# Fitting a helical minibinder to beta-lactamase

The site on this beta-lactamase posed a problem of mixed chemistry. Its helices exposed aromatic and aliphatic side chains among amides and charges of both signs, so a binder had to cover greasy surface without stranding the polar groups beside it. The starting design was an 83-residue minibinder with three helices.

Target sequence: MKNLIKNVWTVLMLLGLFVVTTTTNADLTISECSTGAECLDIGFQYGTGKGIKQDDFKAVKFYQKACDLKSGSGCFNLGLMYDTGKGIKQDDFKAVKFYQKACDLKSGSGCFNLGFMYDTGKGIKQDDFKAVKFYQKACDLKMDRVVLILGLCMTLARALNKMILKQ

Starting binder: SDDEEEAMKEVKEVIERLIRKLDERPPSPAVDEAIEILEEGLEKAKKGDTVPFVLYYLVNALNLVRDMTEDILDEIEEEVEAE

A model of the two together, with the target as the first chain:
Amino acid sequence: MKNLIKNVWTVLMLLGLFVVTTTTNADLTISECSTGAECLDIGFQYGTGKGIKQDDFKAVKFYQKACDLKSGSGCFNLGLMYDTGKGIKQDDFKAVKFYQKACDLKSGSGCFNLGFMYDTGKGIKQDDFKAVKFYQKACDLKMDRVVLILGLCMTLARALNKMILKQ
Amino acid sequence: SDDEEEAMKEVKEVIERLIRKLDERPPSPAVDEAIEILEEGLEKAKKGDTVPFVLYYLVNALNLVRDMTEDILDEIEEEVEAE
């Protein structure tokens, strides 16, 4: 009895060990990131198997947390997981939702994939004018080197003008 | 149209250069998957899909290798300028 009730410190130590034991796989991993950038990096490591065993389910969880922390890239990668069905049930409507959120957070890749969803009618009503709008926003953001650096924005603008004129 | 055909030619050339640069990198699951996606993009281009459709594969592949994308793109830009 005297070892079981020594002091509040002993009880806190036992509770701390119990909590750590029950949270080591999931909750401790999630709590190891506190910024969108940190959560995104962990999500990327799980999604690609870089430095750890690949786990698309965990990648989704960390991308969701990154997105909740206002990471545009986190929202974009979460949208990709819904778009492809990697680590989560494929859902085009949710892919559009998270691409829109990524685009609002200044992700050029988010804006581009949102434009693609409008272009194809995937998860949203097809709309060529909105597709062009979001493709151009992806180019205008300039912070996404994927489209800008390869000079593809000028090429895309020429192709999109031809698509619009066909209507 | 001529503009759309020229756009597709430029996109295909970029994708082909990206695959070669990724083949120069140490093998990894991310590099292997990025190459697979880029090769699928080239296949869609051969089947006459649109430029934005092919670019969708390019964007997704570069995201998988985003830690090396700036270095690869700088190398490609230097090659193109030297030609």

None of these binders was made or assayed, and all structures and binding effects were computed. Each mutant was built from the current lead, at first the starting design, and compared with it. Substitutions were always in the binder.

## The middle and far end of helix 3

E to M at position 4 with V to G at position 59 was predicted to reduce affinity for the target, so the current lead stayed. Binder E4 had formed a salt bridge with target K166, whereas methionine rested against target A159. Binder V59 had packed against target F112, but glycine only grazed target D144, and neighbouring binder N60 lost its hydrogen bond to target N113. Glycine removes nonpolar surface and destabilizes helices, a plausible cost, although either substitution could have been responsible.

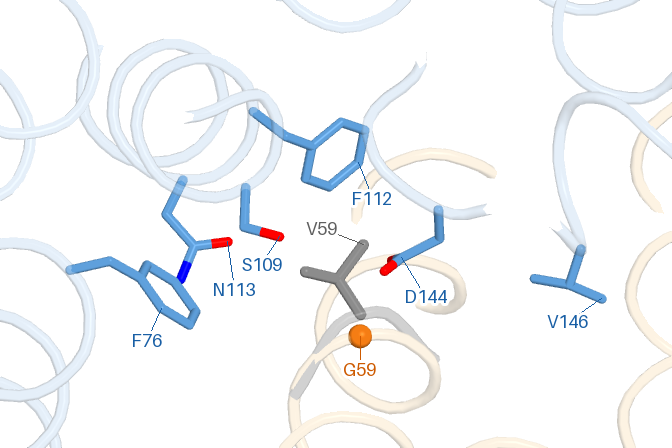
V to G at position 59 near target F76, F112 and N113, with the old side chain gray, the new one orange and target residues blue. Only one of the repeated predictions is pictured each time, with dashes for its possible hydrogen bonds; the text follows the consensus of the predictions, so the two can differ.

The predicted consequence of L to F at position 73 was preserved binding, and the substitution was not kept. Leucine had touched target R145, I149 and L150, while phenylalanine settled against target V146. One nonpolar contact surface apparently served about as well as the other.

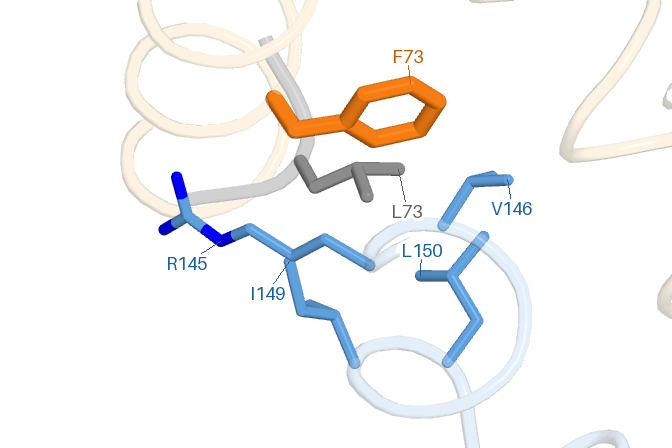
L to F at position 73 beside target R145, V146, I149 and L150.

Following E to K at position 33 and R to L at position 66, modelled affinity fell sharply, and the mutant was discarded. Binder E33 had paired with target K86, and binder R66 had lain against target F44. The mutant could not be placed reliably on the target, so its contacts were unknown. Swapping a salt bridge for facing lysines was one possible cause.

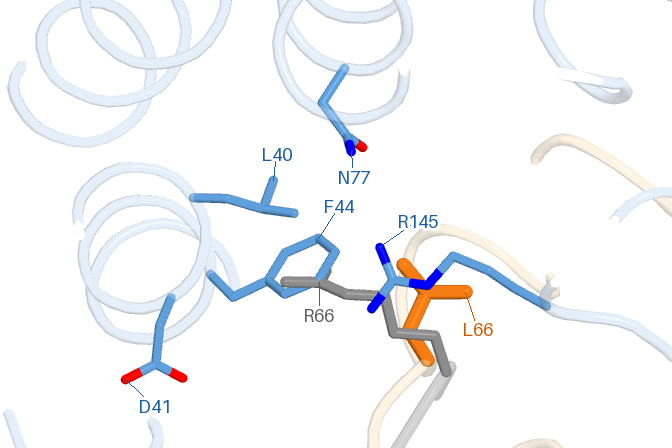
R to L at position 66 near target L40, D41 and F44.

## The start of helix 3 and the face of helix 1

F to K at position 53 with E to K at position 81 was predicted to enhance affinity, and this mutant became the current lead. Lysine at 53 lay against target F116 and T120, as phenylalanine had, while position 81 made no lasting contact before or after. Lysine can pack with its methylene groups and leave its charge exposed, which may have suited a spot near target D119. The pair also made the acidic binder less negative, so neither substitution could take sole credit.

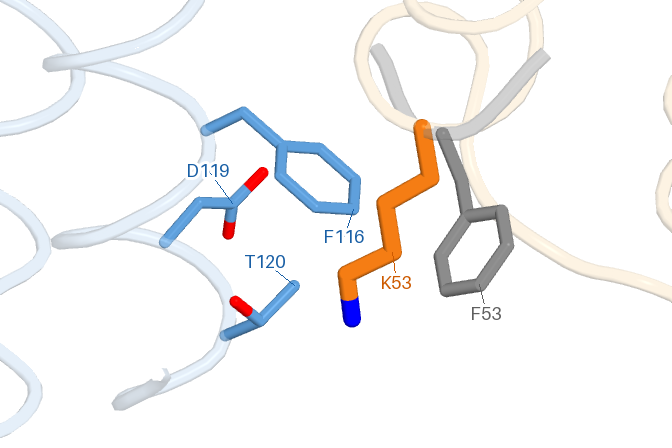
F to K at position 53 beside target F116, D119 and T120.

For V to A at position 14, the computed result was strengthened binding, and alanine was carried forward. Valine had touched target L150 and L152. Alanine kept only L152, while binder L62 gained contact with target D144. A smaller side chain that favors helices may have let the binder seat more comfortably.

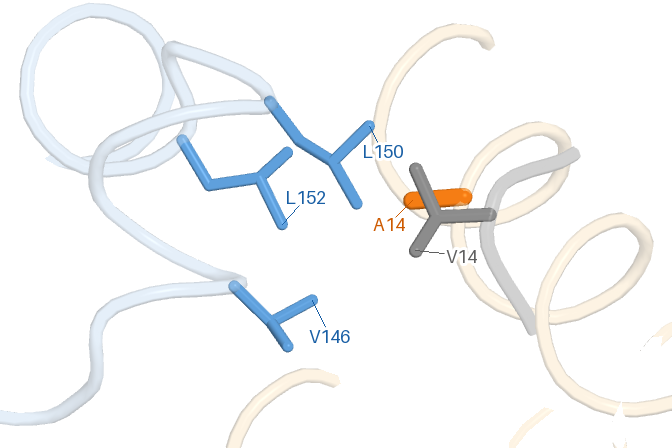
V to A at position 14 beside target V146, L150 and L152.

## Helix 3 and its polar surroundings

After L to G at position 18, L to I at 64, R to Y at 66 and L to Y at 73, predicted affinity decreased, and the current lead stood. Glycine gave up the leucine's contact with target V146, and position 64 stayed at the margin. Binder R66, which in the current lead touched target L40 and F44 and paired with target D41, gave way to a tyrosine that kept only F44. Tyrosine at 73 retained target R145, V146 and I149, making positions 18 and 66 the likelier suspects.

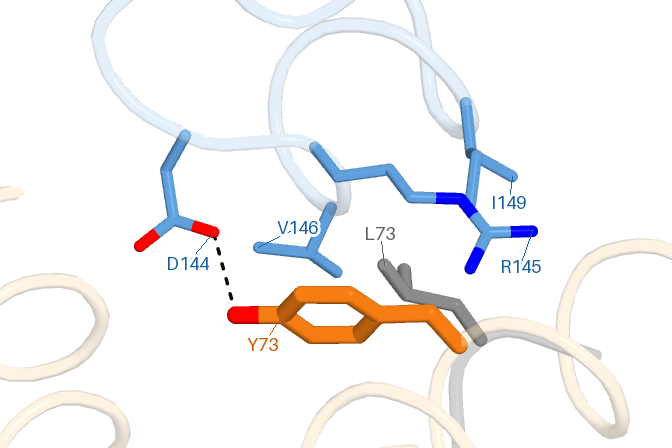
L to Y at position 73 beside target R145, V146 and I149.

N to R at position 63 was expected from the model to reduce affinity and was dropped. Asparagine had packed against target F76 and hydrogen-bonded to target N77. Arginine touched both and reached target L80, but lost the hydrogen bond and brought its positive charge near target K86. Repulsion and bulk probably outweighed the extra packing.

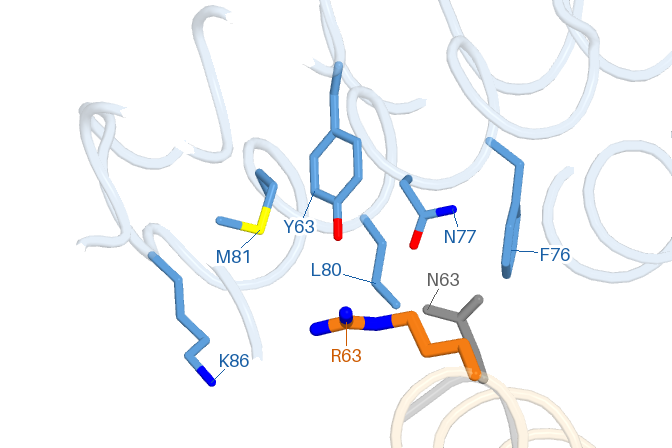
N to R at position 63 among target F76, N77, L80 and K86.

Combining K to T at position 53, Y to D at 56, N to L at 63 and E to T at 70 greatly weakened predicted binding, and none was kept. No trustworthy bound arrangement emerged. In the current lead, binder Y56 had packed against target N113 and F116 and hydrogen-bonded to target D83, so aspartate would have removed a ring and set acid near acid. The contacts of binder K53 and N63 were also at stake, as was the salt bridge from binder E70 to target R145.

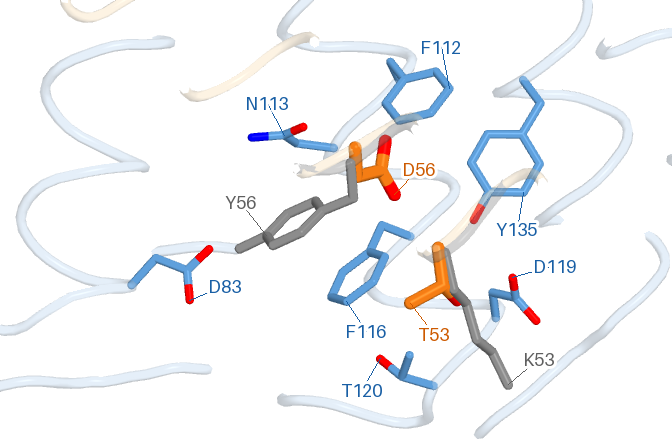
Y to D at position 56 and K to T at position 53, laid onto the earlier design's pose, near target D83, F116 and T120.

With A to Y at position 14, P to A at 52, K to E at 53 and R to P at 66, computed affinity dropped steeply, leaving the current lead in place. The binder shifted on the target. Position 14 moved from target L152 to L150, and position 52 left target Y135 and L156 for F116. Glutamate at 53 kept target F116 but lost D119 and T120, and proline at 66 kept only target F44. Crowding at 14, an acid near target D119 and a proline within the helix could all have contributed.

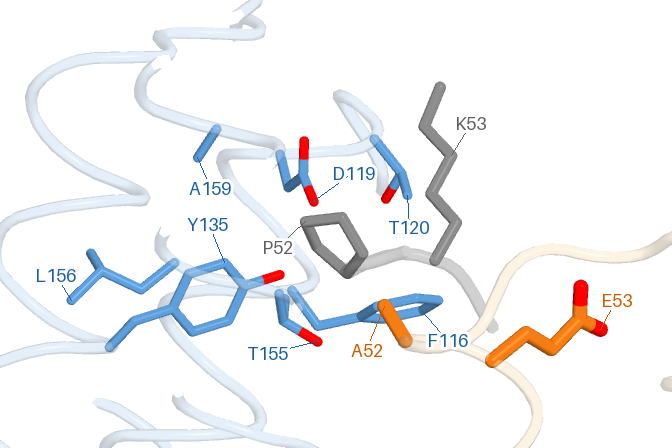
P to A at position 52 and K to E at position 53 near target F116, D119, Y135 and L156.

V to R at position 11, V to T at 59, L to M at 62 and D to R at 74 were together predicted to reduce affinity severely and were rejected. The modelling found no dependable placement. Binder V59 had packed against target F112 and M143, and binder L62 against target D144 and V146. Binder V11 had grazed target L152 and T155, and binder D74 target R145. Threonine's hydroxyl and the arginines may have been poor matches for those surroundings.

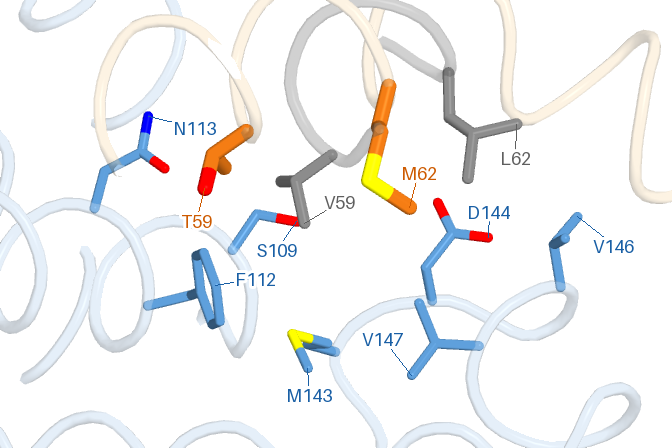
V to T at position 59 and L to M at position 62, laid onto the earlier design's pose, near target F112, M143, D144 and V146.

The modelled consequence of N to S at position 63, M to E at 68, L to M at 73 and D to E at 74 was strengthened binding, and all four entered the current lead. Serine kept target F76 without the hydrogen bond to target N77, while binder V59 gained target F76 and binder N60 gained target L80. Position 68, previously without a stable partner, formed a salt bridge with target K50. Methionine at 73 kept the leucine's partners, and position 74 lost its faint contact with target R145. The new charge pair and closer seating were plausible explanations, but neither was isolated.

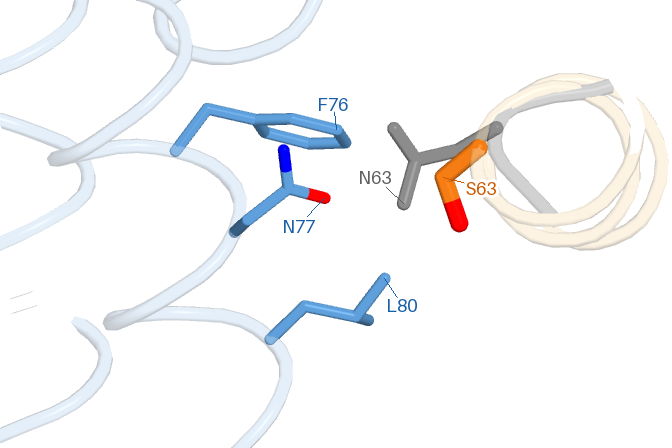
N to S at position 63 beside target F76, N77 and L80.

## The nonpolar contacts of helices 1 and 3

Following S to T at position 1, A to Y at 14, R to A at 17 and R to E at 66, predicted affinity decreased greatly, and the mutant was set aside. Position 1 lost a marginal contact with target K162. Tyrosine at 14 touched target L148 instead of L150 and L152, and alanine at 17 no longer reached L150. Glutamate at 66 lost target F44 and the salt bridge with target D41, whose charge it now shared. Bulk at 14 and loss of binder R66 had again accompanied a poor prediction.

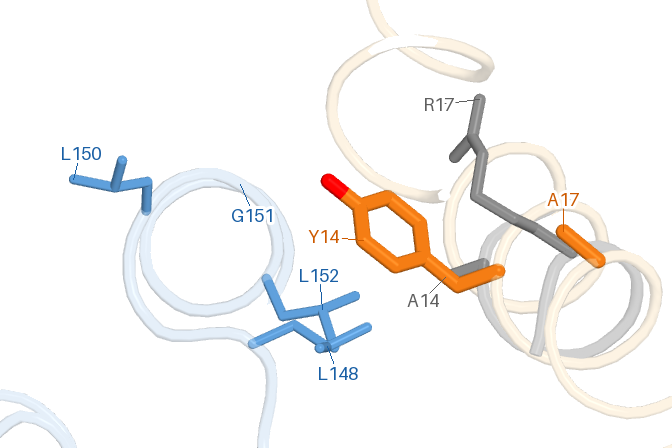
A to Y at position 14 and R to A at position 17 near target L148, L150 and L152.

L to F at position 55 was predicted to preserve affinity, and leucine stayed. The ring kept target F112, L152 and L156 and added V147, but binder E4 lost its packing on target K162 and binder A14 lost target L150. The pocket seemed to accept a larger hydrophobe without rewarding it.

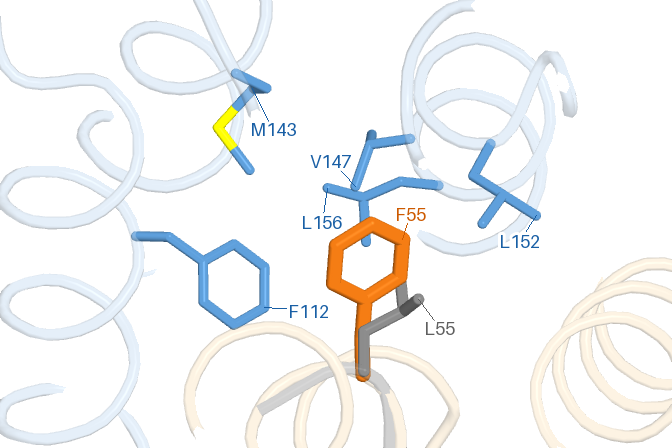
L to F at position 55 among target F112, V147, L152 and L156.

For V to Y at position 59 with M to W at position 73, the computed result was much weaker binding, and both were dropped. Tyrosine kept target F112 but exchanged F76 and S109 for M143 and V147. Tryptophan kept target V146 and I149 but lost R145. Binder A14, L62 and T69 also lost contacts, suggesting that one or both rings propped the surfaces apart.

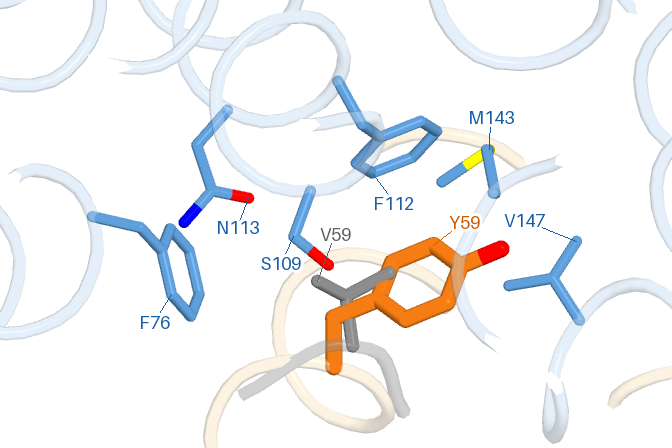
V to Y at position 59 among target F76, S109, F112 and M143.

After S to P at position 63, modelled affinity was maintained, and serine remained. Serine had packed against target F76, whereas proline only brushed it and target F44, T48, N77 and L80. Compactness may have mattered more here than a hydroxyl, although the contacts did not explain why the helix tolerated proline.

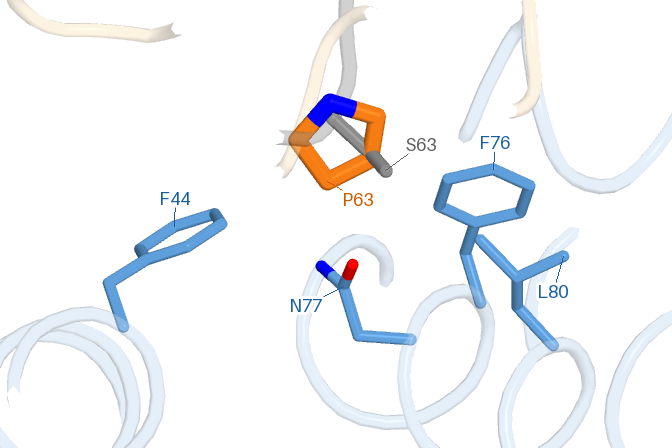
S to P at position 63 near target F44, F76, N77 and L80.

T to M at position 69 was predicted to leave affinity about the same and was not adopted. Both side chains packed against target V146, and binder A14 lost target L150. The extra length found no new partner.

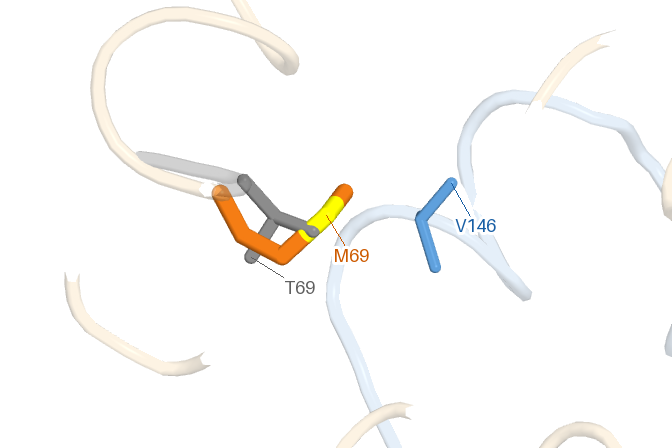
T to M at position 69 beside target V146.

The predicted consequence of M to L at position 73 was preserved binding, so the current lead was unchanged. Leucine kept target R145 and V146 but lost I149, and binder E4 stopped packing against target K162. Because this restored the original residue, methionine was probably not the source of the earlier gain.

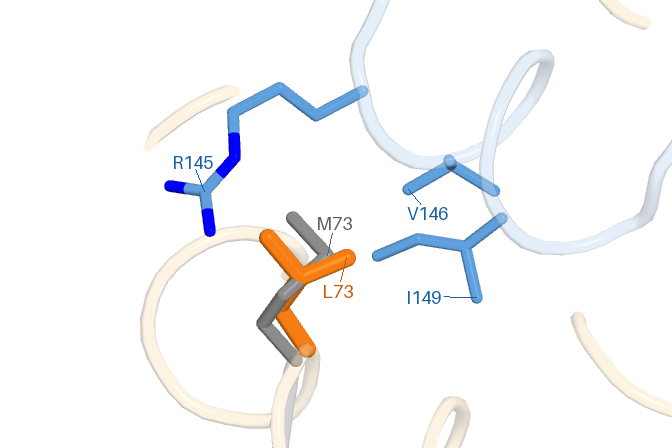
M to L at position 73 beside target R145, V146 and I149.

## The whole interface

The best design carried V to A at position 14, F to K at 53, N to S at 63, M to E at 68, L to M at 73, D to E at 74 and E to K at 81. It was predicted to bind far better than the start, with a confidently modelled interface.

Final binder: SDDEEEAMKEVKEAIERLIRKLDERPPSPAVDEAIEILEEGLEKAKKGDTVPKVLYYLVNALSLVRDETEDIMEEIEEEVKAE

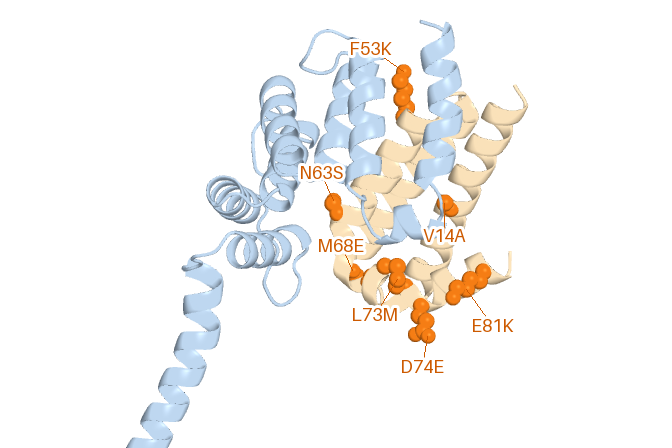
The final complex, with the target pale blue, the binder pale orange and side chains that differ from the start as orange spheres.

The predictions favored a binder anchored by helix 3, with leucine or phenylalanine at 55 against target F112, L152 and L156, tyrosine at 56 by target D83 and F116, and valine at 59 against target F76 and F112. Binder N60 supplied a hydrogen bond to target N113, and binder L62 covered target V146. Small residues suited positions 14 and 63, while 73 accepted leucine, methionine or phenylalanine.

Around this core, the favored design placed lysine at 53, arginine at 66 opposite target D41, and acids at 33 opposite target K86 and at 67 and 68 opposite target K50. On helix 1, binder E4 and E10 paired with target K162 and R158.

The predictions argued against arginine at 63 and, less directly, against tyrosine at 14, replacing binder Y56, V59 or R66, and setting like charges face to face. Those latter warnings came from combined substitutions, so they were inferences about which change did the harm.